Mutating a nanobody against a Turneriella parva DUF4258 protein

The target was the DUF4258 domain-containing protein from Turneriella parva.

Target sequence: MDEKRFEFSGHAIRRMFEREISVNDVKQAVKANEVIAAYPDDKPLPSRLLFHRGKTGVTHVIAAFDAEHNSEIIISVYRPDPLLWDETLRQRK

Starting nanobody, numbered sequentially along the chain: QVQLQESGGGLVQPGGSLRLSCAASGSSSHFHEMGWYRQPPGKQREWVATIDRPGEIDYADSVKGRFAISRDNAKNTVYLQMNDLKPEDTAVYYCNAIGMFSDSWGQGTQVTVSS

Computed backbone of the complex, before any changes:
Amino acid sequence: MDEKRFEFSGHAIRRMFEREISVNDVKQAVKANEVIAAYPDDKPLPSRLLFHRGKTGVTHVIAAFDAEHNSEIIISVYRPDPLLWDETLRQRK
Amino acid sequence: QVQLQESGGGLVQPGGSLRLSCAASGSSSHFHEMGWYRQPPGKQREWVATIDRPGEIDYADSVKGRFAISRDNAKNTVYLQMNDLKPEDTAVYYCNAIGMFSDSWGQGTQVTVSS
């Protein structure tokens, strides 16, 4: 089985510390690959917003897949604010 | 090349309001997060507010309830509405924009709150 690589930007790492999001939370979000928004025109690579509900809560991850290197570039992570997102935490109010 | 230009700063009385704007040139589809930071006189730059691409918003405790961040993706512009201004809000306010591989900053706009 090929193991997918993960590349975390410095910004993503900072957000993970600030919002108490683990590397495992991010990897589970990517594995589940529940896309709630797509950004196909992003440069240099298309990106997408992922949703994942884990033991520690819901995590949103913005990632870009680099098919040439079989890697996921993690751009940003956050815990969705229930005041700004609907009850499913998948759609903006 | 990404360039950020802040505007809307100035001198205002305590309790007053200002609206800051920051226009980004280069590309609107490249910014996953935009935000505002400030540097009070003689202090380190501190975070004020951020808004990301899906619209998630976060504020520093000191401004929560008084400041409102928003963005206009079509104009590639972020705004900071500052209400109920206090002397401690006096600072140079900086715009910040984060792309996939970039972390861009504006030159700053002075906000002075003085009676």

However plausible they look, all the structures and binding effects here were computed, not measured.

The first mutant was D52Y+E56D, in CDR2. D52 had grazed target Y78, while E56 lay against that ring and hydrogen-bonded to the backbone of target D81, close to its like charge. The predicted effect was strongly positive, making this the incumbent. Y52 packed on target Y78, and D56 kept the backbone bond while adding target P80 and W85. Better coverage of this aromatic patch probably helped, though neither mutation was tested alone.

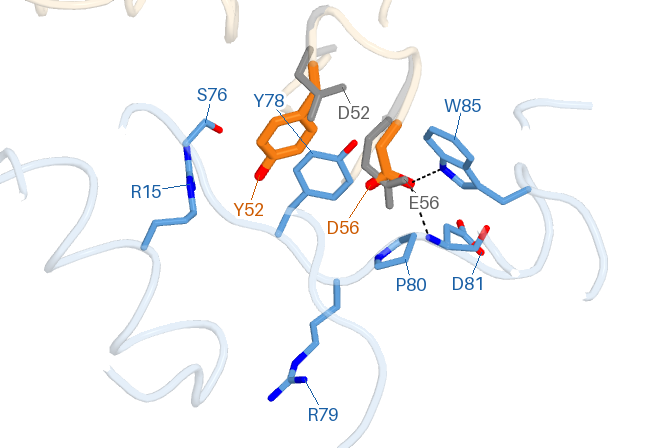
E56D and D52Y near target Y78, P80, D81 and W85, with old side chains gray, new ones orange and target residues blue. Throughout, dashed lines are the polar contacts of just the one model drawn; the text follows the consensus of the predictions, so the two can differ.

Next came H32L+T50V+I98E. H32 in CDR1 had bonded to target D42 and touched Y39, I62 and I75; T50 had brushed target R15, and I98 in CDR3 had rested on target H11. The model rated this mutant far less likely to bind. E98 bonded to target S9 and H11, but L32 found no steady partner, and binder E33 lost its salt bridge to target R15. Those losses may have outweighed the new bonds.

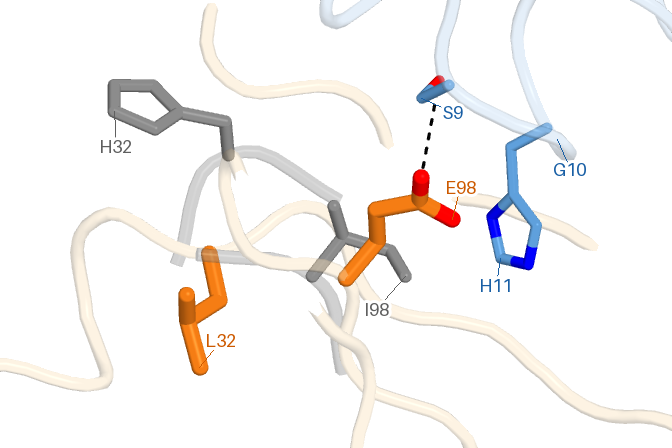
H32L and I98E near target S9, G10 and H11, with the old binder overlaid on the new pose.

G99K+F101L changed CDR3, where G99 had scarcely reached target I75 and F101 had covered target P44 and I73. It was predicted to be beneficial and became the incumbent. K99 lay along target K43, while L101 contacted target E7, S9 and I73. The broader footprint may explain the gain, since lysines can pack through their carbon chains despite sharing a charge.

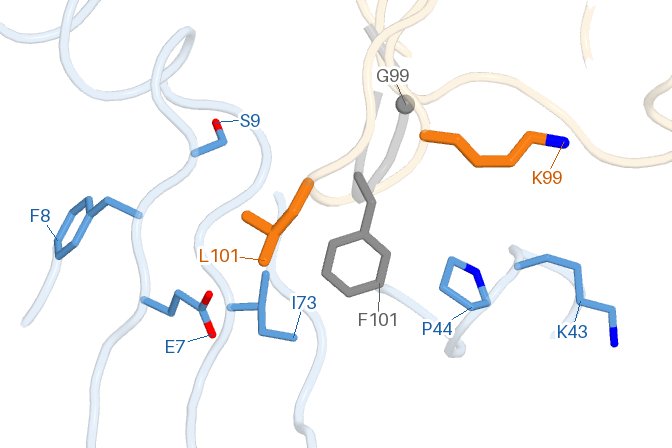
F101L and G99K near target E7, S9, K43 and I73.

R53W+G55W replaced an arginine that packed on target Y39 and salt-bridged D42, and a glycine just touching target L84. Predicted binding diminished sharply. W53 spread across target A37 to Y39, R48, L49 and I62, and W55 met target W85 and R92. The extra surface apparently could not make up for the lost salt bridge or glycine's backbone freedom.

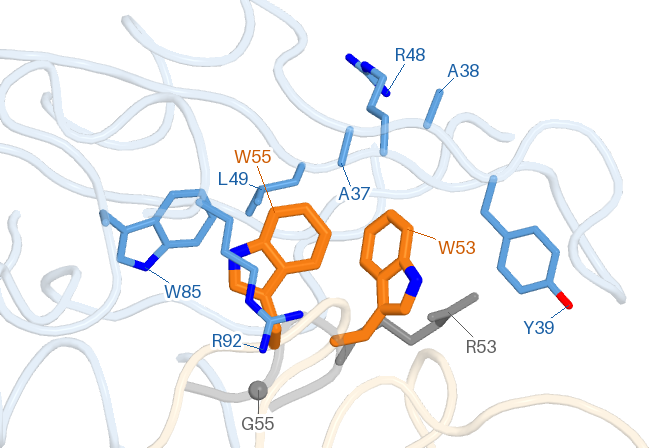
R53W and G55W near target Y39, L49, W85 and R92.

In D56Q+I98L+D103T, the outgoing D56 had bonded to target Y78, W85 and the D81 backbone. I98 had packed on target H11, and D103 had bonded to it. This combination was predicted to boost binding and took over as incumbent. Q56 bonded to target W85 and the backbones of R79 and D81, L98 touched target S9, H11 and I75, and T103 only skimmed H11. A neutral amide, able to donate and accept hydrogen bonds, plausibly suited this acidic loop, although L98 could share the credit.

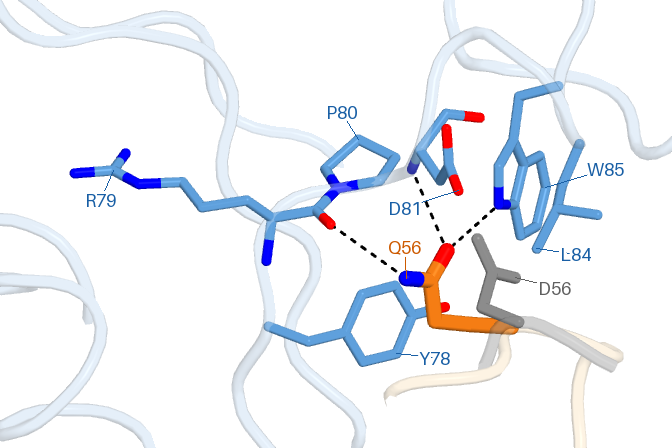
D56Q among target Y78, R79, P80, D81 and W85.

H32S+E33Q altered CDR1. H32 had been bonding to target D42 and S47, and E33 to target H11 and S76. The predicted effect was negative. Q33 retained both bonds, but S32 merely touched target I75. Serine was probably too short to replace histidine, and removing the charge at 33 may also have mattered.

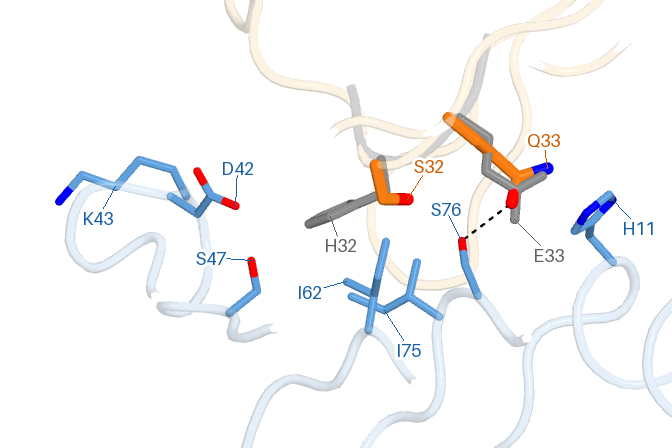
H32S and E33Q near target H11, D42, S47, I75 and S76.

Y52K+R53M removed a tyrosine that bonded to target R15 and packed on S76 and Y78, along with the arginine paired with target D42. It was predicted to be strongly deleterious. K52 put a positive charge beside target R15, and M53 kept target Y39 but could not form the salt bridge. Both changes likely worsened the charge match.

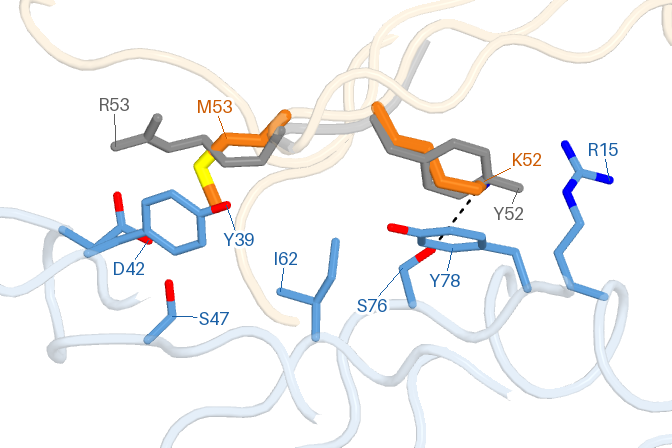
Y52K and R53M near target R15, Y39, D42 and Y78.

Q56Y+N96K exchanged the glutamine bonded to the target's R79 to W85 region and an asparagine bonded to target H11. By the model, binding became much less likely. No reliable pose emerged, so contacts could not explain the result.

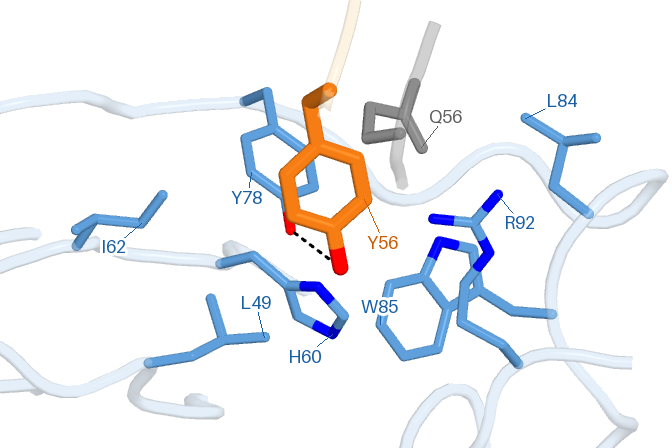
Q56Y with target L49, I62, Y78, W85 and R92.

R53I+P54I changed the arginine together with a proline nestled among target Y39, L49, I62 and W85. The predicted effect was large and negative. I53 held only target Y39, and I54 only target L49 and W85. The salt bridge was gone, and proline's rigidity may have been missed too.

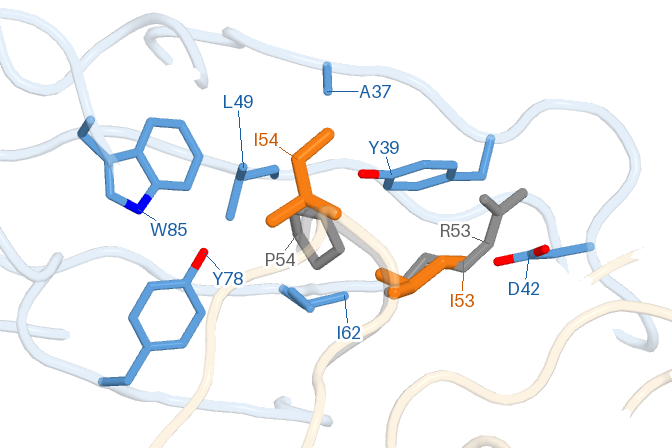
P54I and R53I near target Y39, D42, L49 and W85.

Y52D+K99E put acids in place of the tyrosine at target R15, S76 and Y78 and the lysine on target K43. This was predicted to diminish binding greatly. D52 salt-bridged target R15 and still touched Y78, while E99 made no lasting contact. Opposite charges were evidently not enough, perhaps because packing mattered more at these sites.

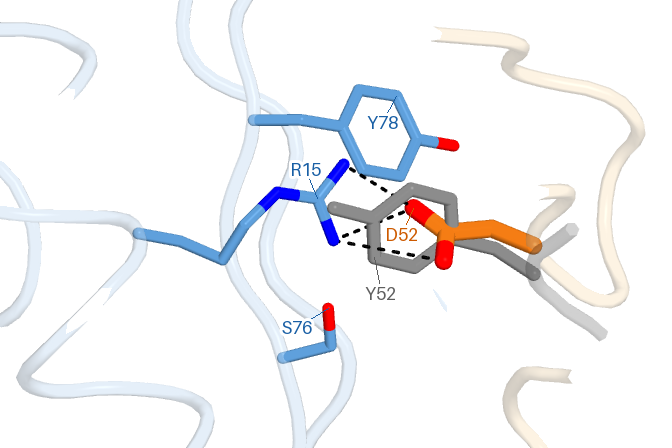
Y52D beside target R15, S76 and Y78.

R53G+P54Y+L98F replaced the arginine at target Y39 and D42, the neighboring proline, and the leucine on target S9, H11 and I75. The model judged it far less likely to bind. Y54 made extensive contacts around target Y39 and L49, G53 bonded to Y39 through its backbone, and F98 kept leucine's partners. Binder K99 picked up target D42, but that seemingly did not substitute for the arginine.

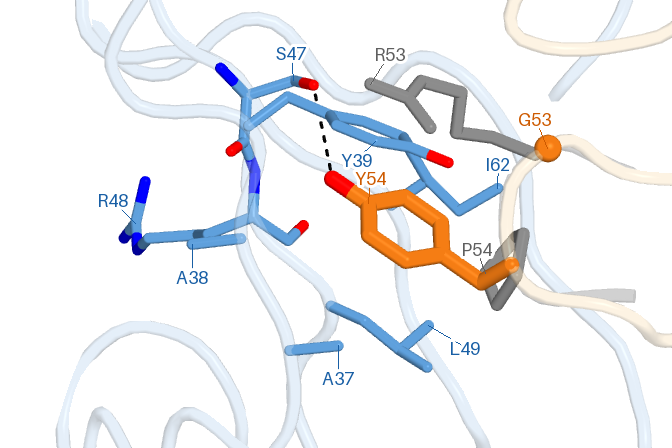
P54Y and R53G near target Y39, S47, R48, L49 and I62.

E33I+D58N took away two acids, one bonded to target H11 and S76, the other salt-bridged to target R15. The prediction was strongly deleterious. I33 touched the same residues without hydrogen bonds, N58 hardly reached target R19, and the pose shifted. These acids may have anchored the nanobody against the target's basic helix.

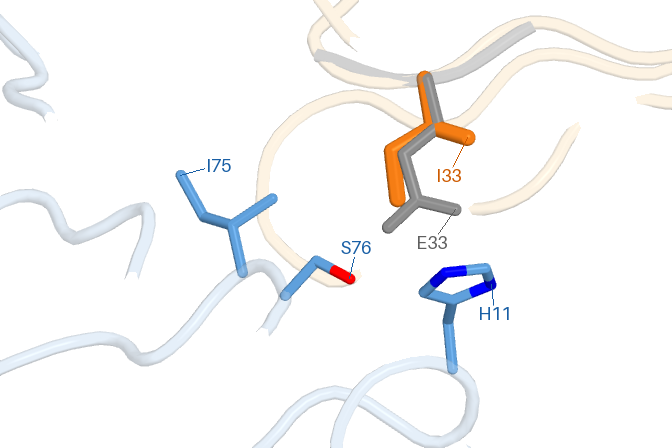
E33I beside target H11, I75 and S76.

R53K+P54F+G55R changed the salt-bridging arginine, the proline on target Y39, L49, I62 and W85, and a glycine whose backbone bonded to target R92. Its predicted effect was negative. K53 preserved the bridge to target D42, F54 spread around target Y39, and R55 kept the backbone bond but brought like charge to R92. The surviving bridge may be why it fell less than the other mutants at 53.

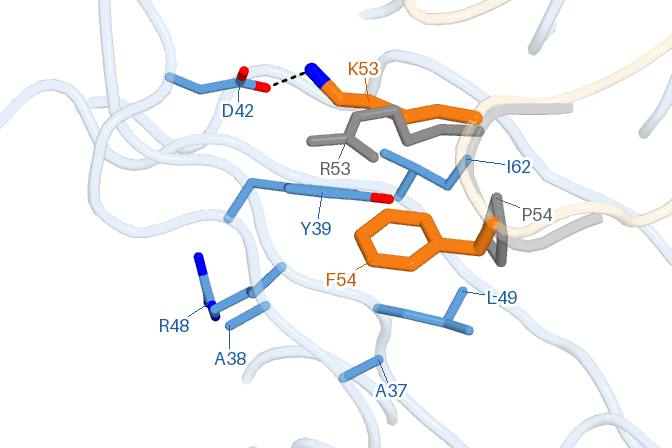
P54F and R53K near target Y39, D42, L49 and I62.

H30E+G55V replaced a histidine at the fringe of target D42 and the glycine bonded to target R92. Binding was predicted to drop steeply. E30 had no stable partner, V55 packed on target W85 and R92 without the bond, and binder P54 left target Y39 and I62. A side chain at 55 may have distorted the turn, though an acid near target D42 could also have hurt.

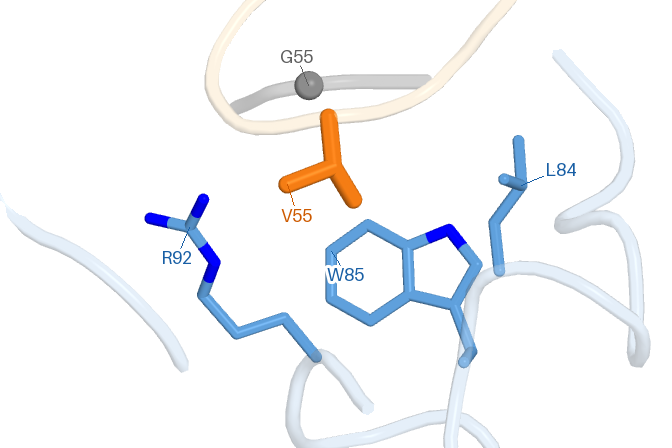
G55V beside target L84, W85 and R92.

D58S+L98V+K99A shortened the residues contacting target R15, the S9, H11 and I75 patch, and K43, respectively. It was predicted to be deleterious. S58 lost the salt bridge, V98 kept only target H11, and A99 just grazed target I75. All three probably lacked reach.

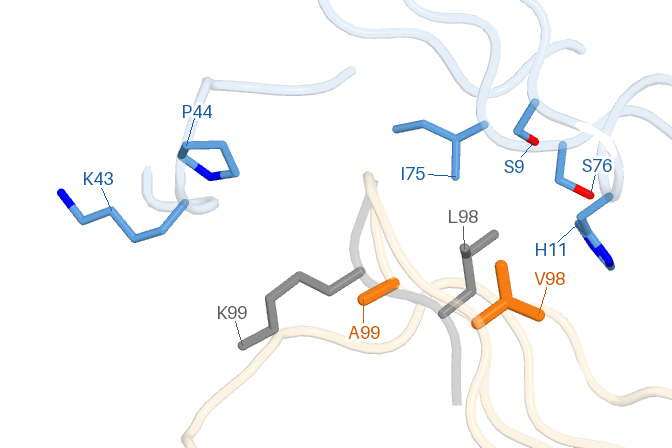
L98V and K99A near target S9, H11, K43 and I75.

H32D+M100L changed the histidine bonded to target D42 and S47 and a methionine lying on target P44, L45, I73 and I75. The model found binding less likely. D32 faced target D42 with like charge, and L100 no longer reached target L45. Repulsion, reduced packing or both could be responsible.

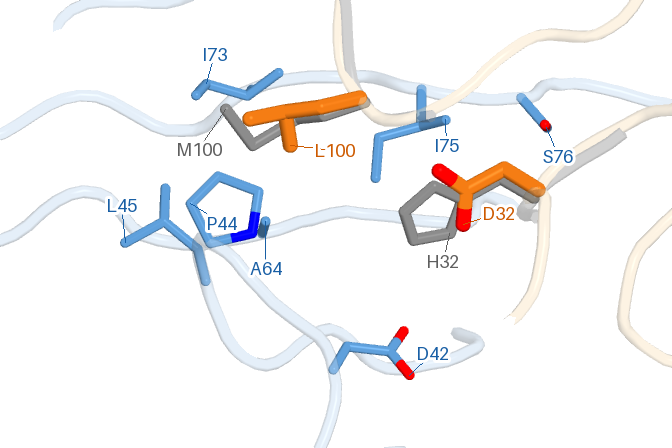
M100L and H32D near target D42, P44, L45, I73 and I75.

Y59F+T103S involved residues in marginal contact with target R19 and H11. It was predicted to be about neutral, and the incumbent stayed. F59 bonded to target R19 through its backbone, and S103 remained peripheral, suggesting that neither side chain mattered much.

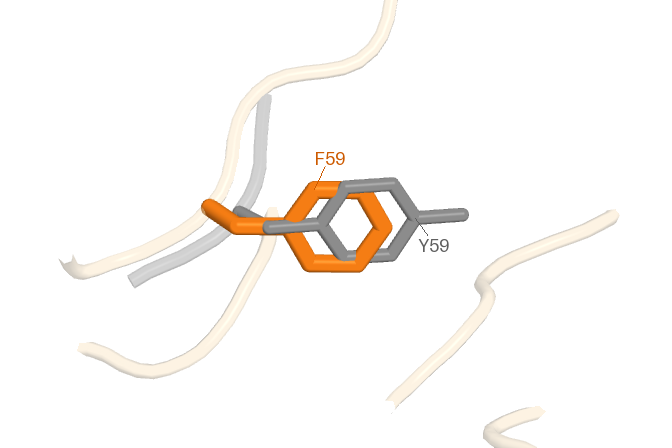
Y59F, with no target residue near enough to draw.

E33Q+L101F replaced the glutamate bonded to target H11 and S76 and the leucine on target S9 and I73. The predicted effect was negative. Q33 lost the bond to target H11, while F101 added target E7. Both mutants carrying Q33 did worse, hinting that the charge was useful, although it was never changed alone.

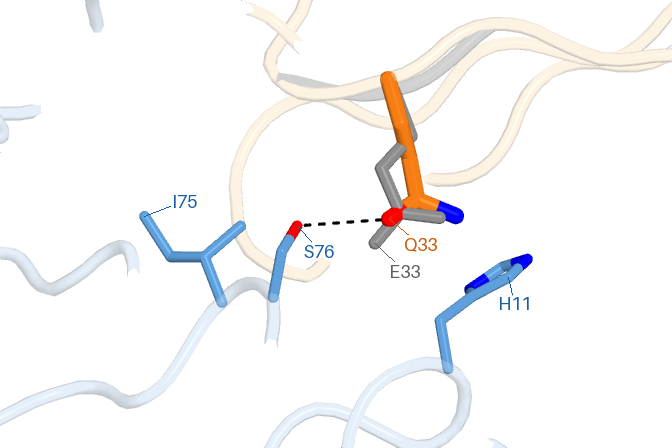
E33Q beside target H11, I75 and S76.

The best design overall was the incumbent established by D56Q+I98L+D103T. Relative to the start it carried D52Y+E56Q+I98L+G99K+F101L+D103T, and it was far more likely to bind, by the model, with a confidently predicted interface.

Final sequence: QVQLQESGGGLVQPGGSLRLSCAASGSSSHFHEMGWYRQPPGKQREWVATIYRPGQIDYADSVKGRFAISRDNAKNTVYLQMNDLKPEDTAVYYCNALKMLSTSWGQGTQVTVSS

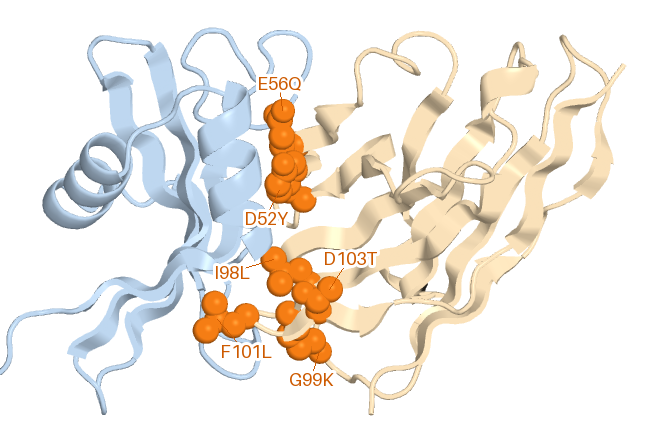
The final complex, with the target pale blue, the binder pale orange and side chains differing from the start as orange spheres.

Since the mutations came in groups, advice on single positions remained an inference. In CDR2, the predictions favored tyrosine at 52 against target Y78, arginine at 53 for target D42, a compact P54 and G55 turn, glutamine at 56 for the target's R79 to W85 region, and aspartate at 58 for target R15. In CDR1 they favored histidine at 32 for target D42 and S47, and glutamate at 33 for target H11 and S76. In CDR3 they favored leucines at 98 and 101 and methionine at 100 over the target surface running from S9 and H11 to P44, L45, I73 and I75, with lysine at 99 along target K43.

The predictions disfavored bulk at binder positions 54 and 55, shortened CDR3 side chains, removal of the charges at 33, 53 and 58, and like charges facing target R15, D42 or R92. Added hydrophobic contact did not rescue mutants that gave up those polar anchors.